Side-chain variants of a minibinder against flagellar protein FlgN

The target was flagellar protein FlgN from a Gammaproteobacteria bacterium.

Target sequence: MAIAELSLILQDITEHLTQLVRTLESEHLALVDNDLDAIIQAASDKNRSFELLEDLEKERHALLLAAGLDFDRNGIMAYLQRGTPRTRSETATLWQQIETLTHRCRKQNQINGIMLEKNRRRTEKALAILKGQTPQTATYTASGETCHTQPRHSLAKA

Starting binder sequence: GVEEVARTFRRGLAEVAEARREEEREVGGPSMIMDLLFDWAEQNVEIDFHYALLDELAKAAAS

The predicted pose of the binder on its target:
Amino acid sequence: MAIAELSLILQDITEHLTQLVRTLESEHLALVDNDLDAIIQAASDKNRSFELLEDLEKERHALLLAAGLDFDRNGIMAYLQRGTPRTRSETATLWQQIETLTHRCRKQNQINGIMLEKNRRRTEKALAILKGQTPQTATYTASGETCHTQPRHSLAKA
Amino acid sequence: GVEEVARTFRRGLAEVAEARREEEREVGGPSMIMDLLFDWAEQNVEIDFHYALLDELAKAAAS
């Protein structure tokens, strides 16, 4: 019976999602401060965490596939029917934590993405100005499809 | 230059979109965690684009 294997995989996923929340919060602070070194470090930490999470998700999928089960909540619950009541309770709790943490990560990542987009638009505007457009002719919204943003090394605190 | 940077960005986004479609074909759609992983991949493409724009800006300011 592979119930203990699923529980171990879910424990590892929960641990890495918890760390990812912290990494995304650190990225948020780096973006607020326009600290390029901190932003680069946060991106590196994120990539490591996501690579580990990807490997664990592949393991989870392989386990459920071998059992002939779906990869969603229904498959997890069906897998749990094969274990003891205690193991079922522990594993169900882990899955709910994973759902909550994943939602939290997606929300924080969306917030961070909005800040990144604002900074990128500033860089585009700066580049347009240096290439011969002036702020007095600011018709950027009239073009409609392309935003120009202009924080030169501002993401890097330049 | 900037045109090449923009082309690389669009190619990167297209590659992530294709990976999402392949996941849907293979497993009937991404799990909640796979959605997060694809979001991460898209954001990396956008971050790389921004860093490439910062490099172009530094070059323009130095000239």

All structures and binding effects were computed rather than measured.

In the computational screen, swapping binder glutamate 23 to tryptophan was predicted to strengthen binding. Glu23, in helix 1, had only grazed target His61, whereas Trp23 lay against Glu57, Lys58 and His61. The indole probably helped by covering these side chains and removing a negative charge near Glu57. The pose also shifted: the backbone of binder Gly28 hydrogen-bonded to target His61, binder Met32 reached Trp95, and binder Val27 left Phe71. This mutant became the current lead.

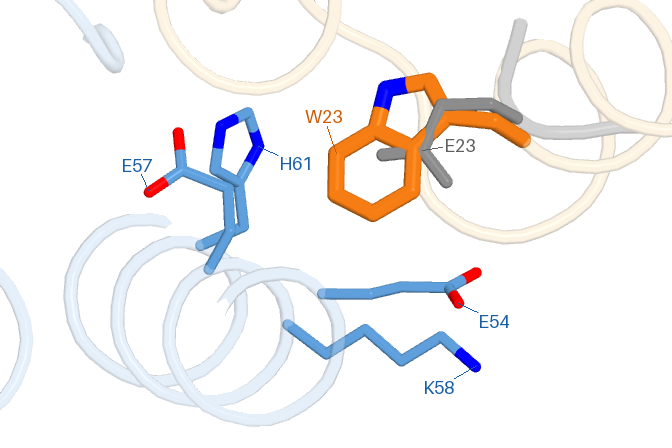
Glutamate 23 to tryptophan, with the old binder laid onto the new pose, the old side chain gray, the new one orange, and target Glu54, Glu57, Lys58 and His61 blue. The close-ups each come from a single predicted structure, whose polar contacts are dashed; the discussion ignores those that don't recur across predictions.

With glutamine 43 changed to histidine, engagement with the target was expected to be preserved. In helix 2, Gln43 had hydrogen-bonded to the backbone and side chain of target Asn109. His43 bonded to Glu27 instead and rested against Asn109, Asn112 and Leu116, apparently an even trade. Gln43 was retained.

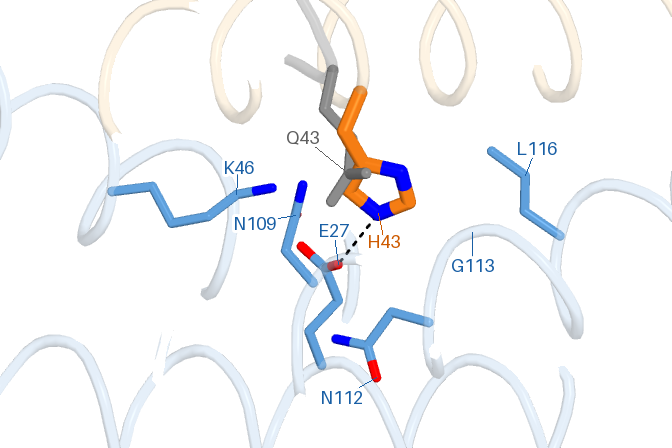
Glutamine 43 to histidine, with target Glu27, Asn109, Asn112 and Leu116.

Computed against the current lead, tyrosine 51 to phenylalanine was neutral for binding. Both rings, on helix 2, contacted target Leu36, Ile39 and Ile40. Removing the hydroxyl cost a hydrogen bond to the Ile40 backbone, which seemingly contributed little in this pose. Tyr51 stayed.

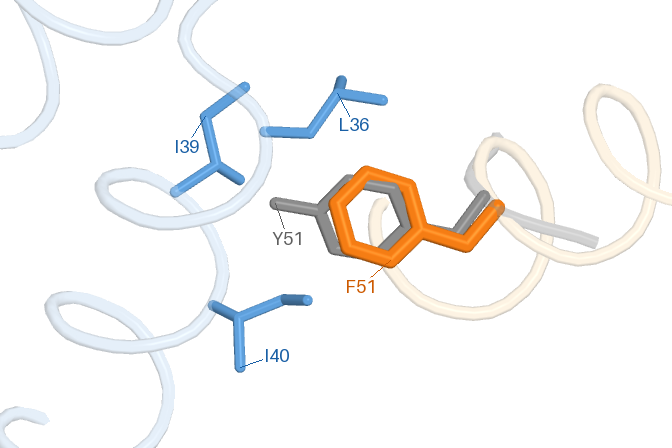
Tyrosine 51 to phenylalanine, with target Leu36, Ile39 and Ile40.

For leucine 53 to valine, the predicted change in binding was an increase. This helix 2 position exchanged target Glu124 for Tyr140 as the pose shifted. Binder Ile47 and Tyr51 gained contact with target Leu31, and binder Asn44 with Lys46, while other contacts lapsed, including that of binder Trp40 with Leu24. The smaller side chain may have let the helix settle differently, so the benefit could have been indirect. Val53 joined Trp23 in the current lead.

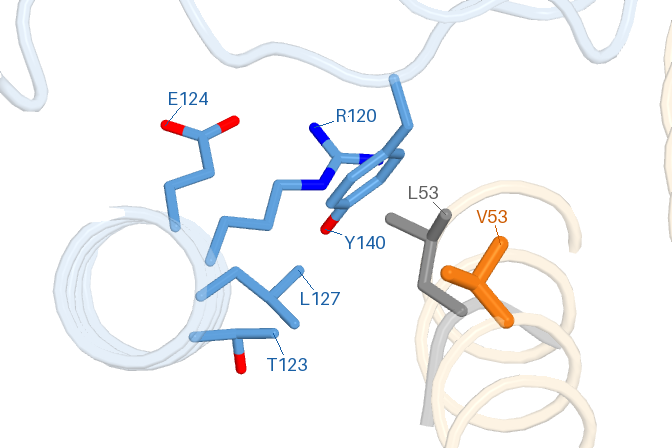
Leucine 53 to valine, with target Thr123, Glu124, Leu127 and Tyr140.

The valine 2 to asparagine mutant was expected to bind much as the current lead did. Val2, at the start of helix 1, had only brushed target Gly144, and Asn2 found no lasting partner. The swap was not kept.

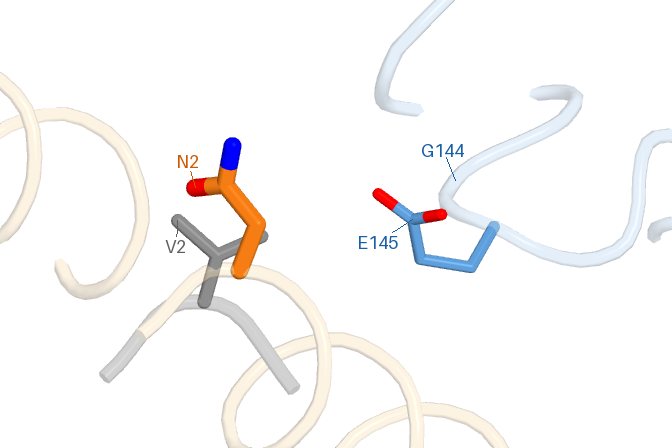
Valine 2 to asparagine, with target Gly144 and Glu145.

In the screen, leucine 57 to tyrosine was predicted to leave binding essentially unchanged. Either side chain, near the end of helix 2, leaned on target Leu127, and the larger ring reached nothing further. Leu57 remained.

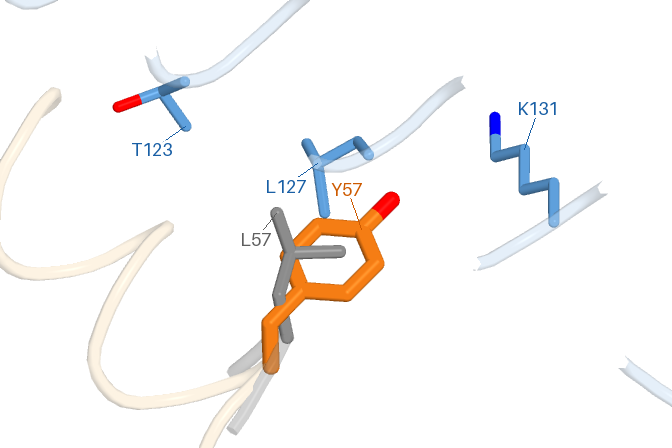
Leucine 57 to tyrosine, with target Thr123, Leu127 and Lys131.

With methionine 32 changed to tryptophan, engagement was expected to be severely impaired. At the start of helix 2, Met32 had fitted among target Trp95, Ile98, Glu99 and Thr102. Trp32 kept only Thr102 and the backbone hydrogen bond to Arg106. Binder Ile33 also lost target Ile13 and Ile98, and binder Asp39 lost its salt bridge to Arg106. The rigid indole probably could not fit where flexible methionine did, and gains elsewhere, including a salt bridge from binder Glu26 to Lys58, did not compensate. Met32 was retained.

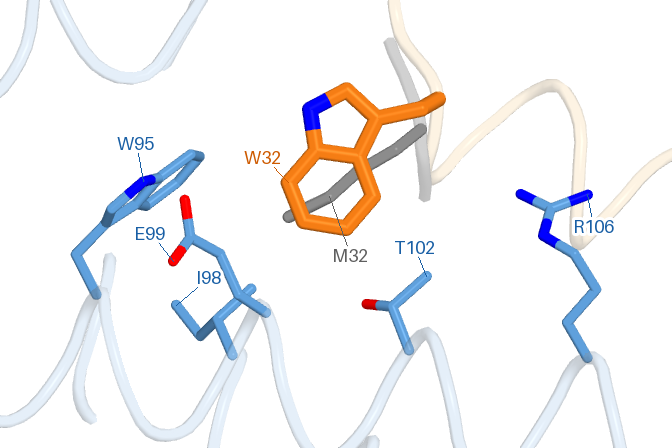
Methionine 32 to tryptophan, with target Trp95, Ile98, Glu99, Thr102 and Arg106.

Compared with the current lead, glutamate 26 to asparagine left computed binding level. Glu26 in helix 1 had made only marginal contact with target Lys58, and Asn26 made no steady contact, suggesting that the charge mattered little. The lead was unchanged.

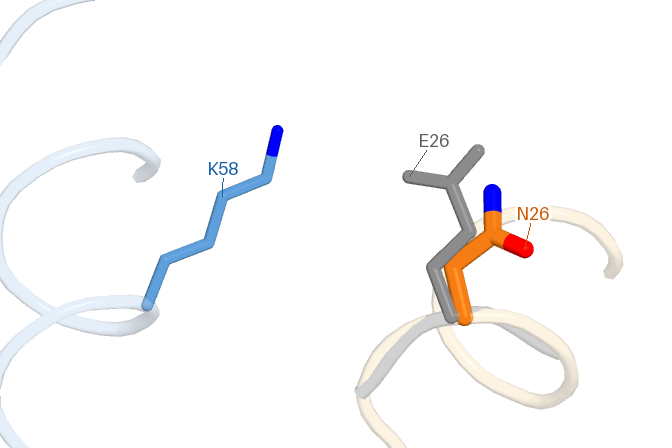
Glutamate 26 to asparagine, with target Lys58.

For serine 31 to asparagine, the predicted change in binding was a decrease. Both residues, in the loop between the helices, hydrogen-bonded to target Glu57, but the pose moved. Binder Trp23 and Gly28 lost target His61, and binder Val27 exchanged Lys58 for Phe71. Accommodating the longer side chain may have displaced these neighbours, a cost that a new contact between binder Met34 and target Phe50 did not offset. Ser31 stayed.

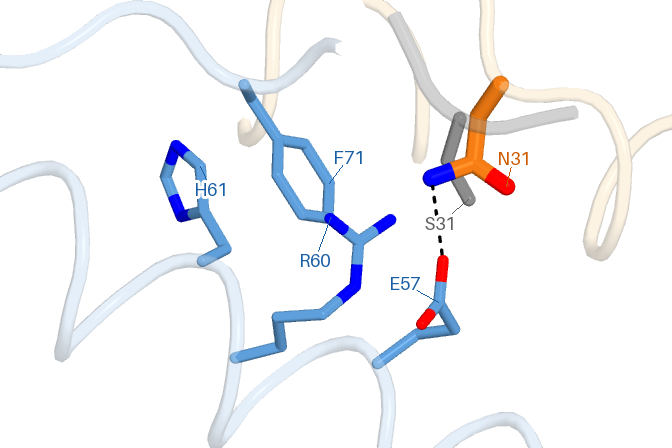
Serine 31 to asparagine, with target Glu57, Arg60, His61 and Phe71.

The alanine 6 to leucine mutant was expected to bind about as avidly as the current lead. This helix 1 position stayed peripheral, skimming target Ser143 before the swap and Leu127 and Lys131 after it. Gains and losses elsewhere, several around target Thr123, appeared to cancel, and Ala6 was kept.

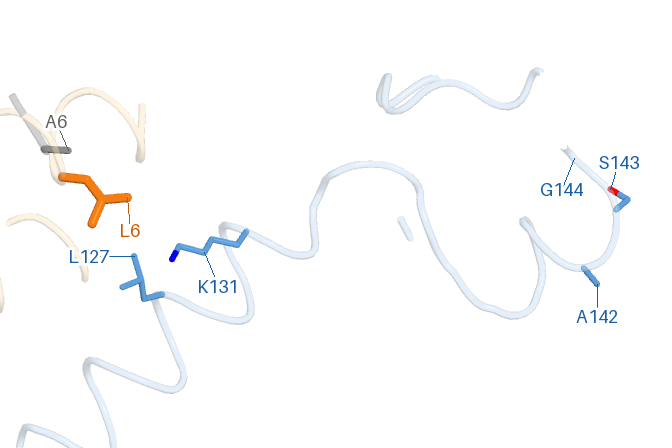
Alanine 6 to leucine, with target Leu127, Lys131 and Ser143.

In the screen, tryptophan 40 to leucine was predicted to strengthen binding. Trp40 in helix 2 had lain against target Leu20, Lys46 and Phe50, whereas Leu40 met Leu20, Leu24 and Asn109. One turn along, binder Asn44 gained contact with target Ala43 and hydrogen bonds to its backbone and to Asn47. The compact aliphatic side chain probably suited the two target leucines better and let the helix seat more closely. Leu40 was carried into the current lead.

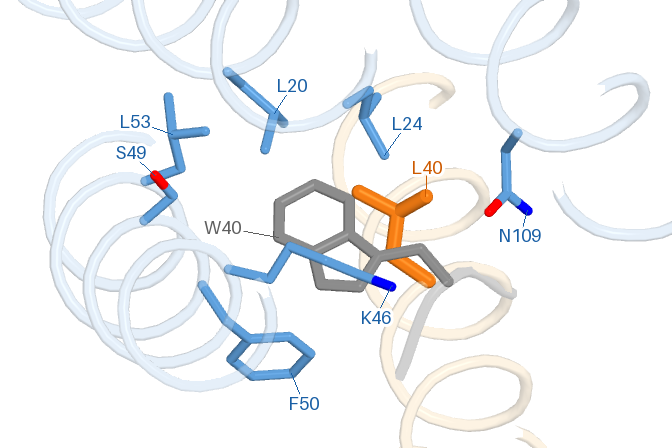
Tryptophan 40 to leucine, with target Leu20, Leu24, Lys46, Phe50 and Asn109.

With valine 27 changed to tyrosine, engagement was expected to hold steady. Both residues, at the end of helix 1, contacted target Lys58 and His61. Binder Trp23 traded His61 for Phe71, and binder Gly28 and Tyr51 lost hydrogen bonds, with no evident net cost. Val27 remained.

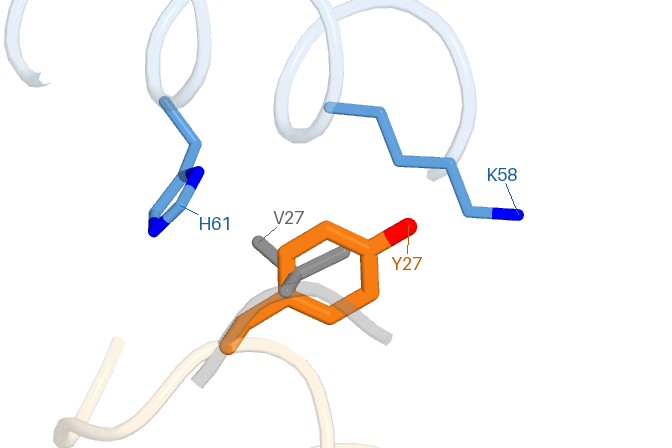
Valine 27 to tyrosine, with target Lys58 and His61.

Computed against the current lead, tyrosine 51 to leucine made little difference to binding. By then Tyr51 contacted target Leu31, Leu36 and Ile39 and hydrogen-bonded to Asn34 and Asn119, whereas Leu51 reached only Ile40. New contacts from binder Phe49 to target Arg120 and from Val53 to Thr123 may have compensated, although the contacts did not fully explain this tolerance. Tyr51 was again retained.

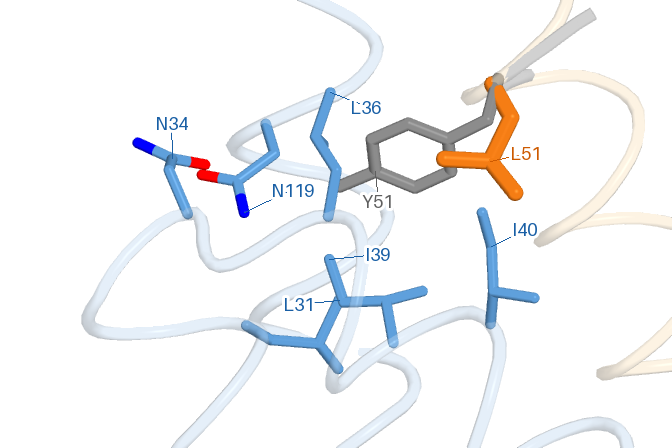
Tyrosine 51 to leucine, with target Leu31, Asn34, Leu36, Ile39, Ile40 and Asn119.

For alanine 6 to arginine, the predicted change in binding was negligible. Ala6 had no stable partner in this lead, and Arg6 only grazed target Thr146. A salt bridge appeared between binder Glu46 and target Arg120 without apparent benefit, and the swap was dropped.

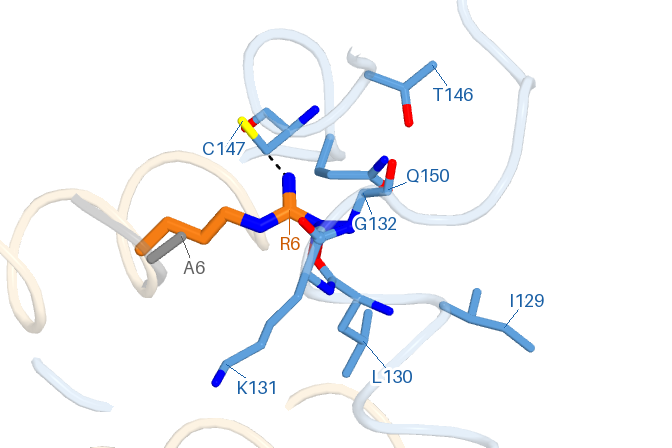
Alanine 6 to arginine, with the old binder laid onto the new pose, near target Leu130, Lys131 and Thr146.

The glutamate 46 to arginine mutant was expected to bind like the current lead. Either residue on helix 2 made only glancing contact with target Leu116, which probably explained why charge reversal was tolerated. Binder Tyr51 lost its hydrogen bond to target Asn119. Glu46 stayed.

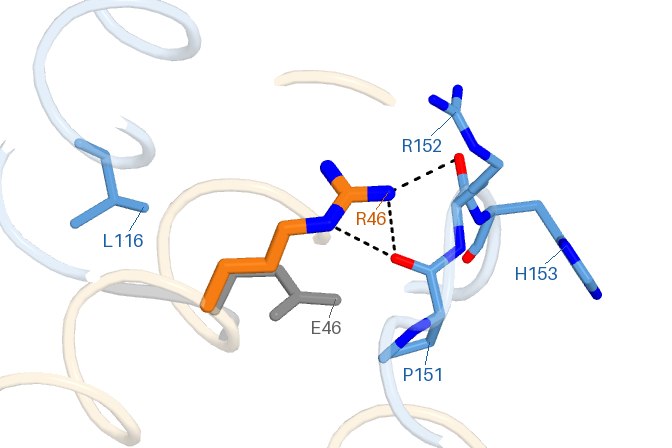
Glutamate 46 to arginine, with target Leu116, Pro151, Arg152 and His153.

In the screen, histidine 50 to serine was predicted to leave binding about the same. His50 in helix 2 had spanned target Leu116, Asn119 and Arg120, while Ser50 kept only Leu116, suggesting that the other contacts added little. The swap was not adopted.

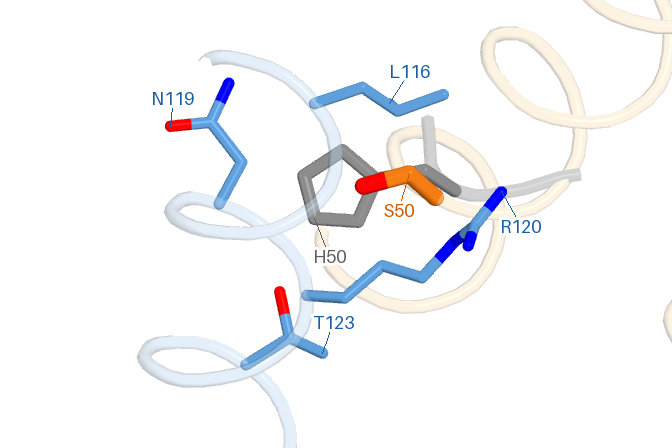
Histidine 50 to serine, with target Leu116, Asn119, Arg120 and Thr123.

The best design combined glutamate 23 to tryptophan, leucine 53 to valine and tryptophan 40 to leucine. It was predicted to bind far better than the starting binder, and its interface was modelled with confidence.

Final binder sequence: GVEEVARTFRRGLAEVAEARREWEREVGGPSMIMDLLFDLAEQNVEIDFHYAVLDELAKAAAS

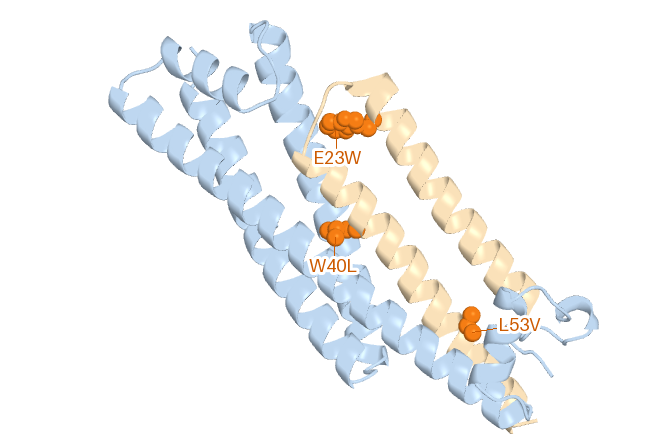
The final complex, with the target pale blue, the binder pale orange and the side chains that differ from the start as orange spheres.

Overall, the predictions favored a broad aromatic side chain at binder position 23, against target Glu57, Lys58 and His61, and a small hydrogen-bonding residue at 31, facing Glu57. They favored flexible methionine at 32, beside target Trp95, Ile98 and Thr102, and leucine at 40, against Leu20 and Leu24. Valine was preferred to leucine at 53, perhaps indirectly, since it made no steady contact in the final model. That interface also included nonpolar binder Ile33, Leu36, Leu37 and Ile47, a salt bridge from binder Asp39 to target Arg106, and hydrogen bonds from binder Asn44, although none of these positions was varied.

The predictions disfavored tryptophan at binder position 32 most strongly, and also asparagine at 31 and tryptophan at 40, consistent with limited room at those sites. The swaps tried at peripheral positions 2, 6, 26 and 46, and at contacting positions 27, 43, 50, 51 and 57, were tolerated but brought no predicted gain.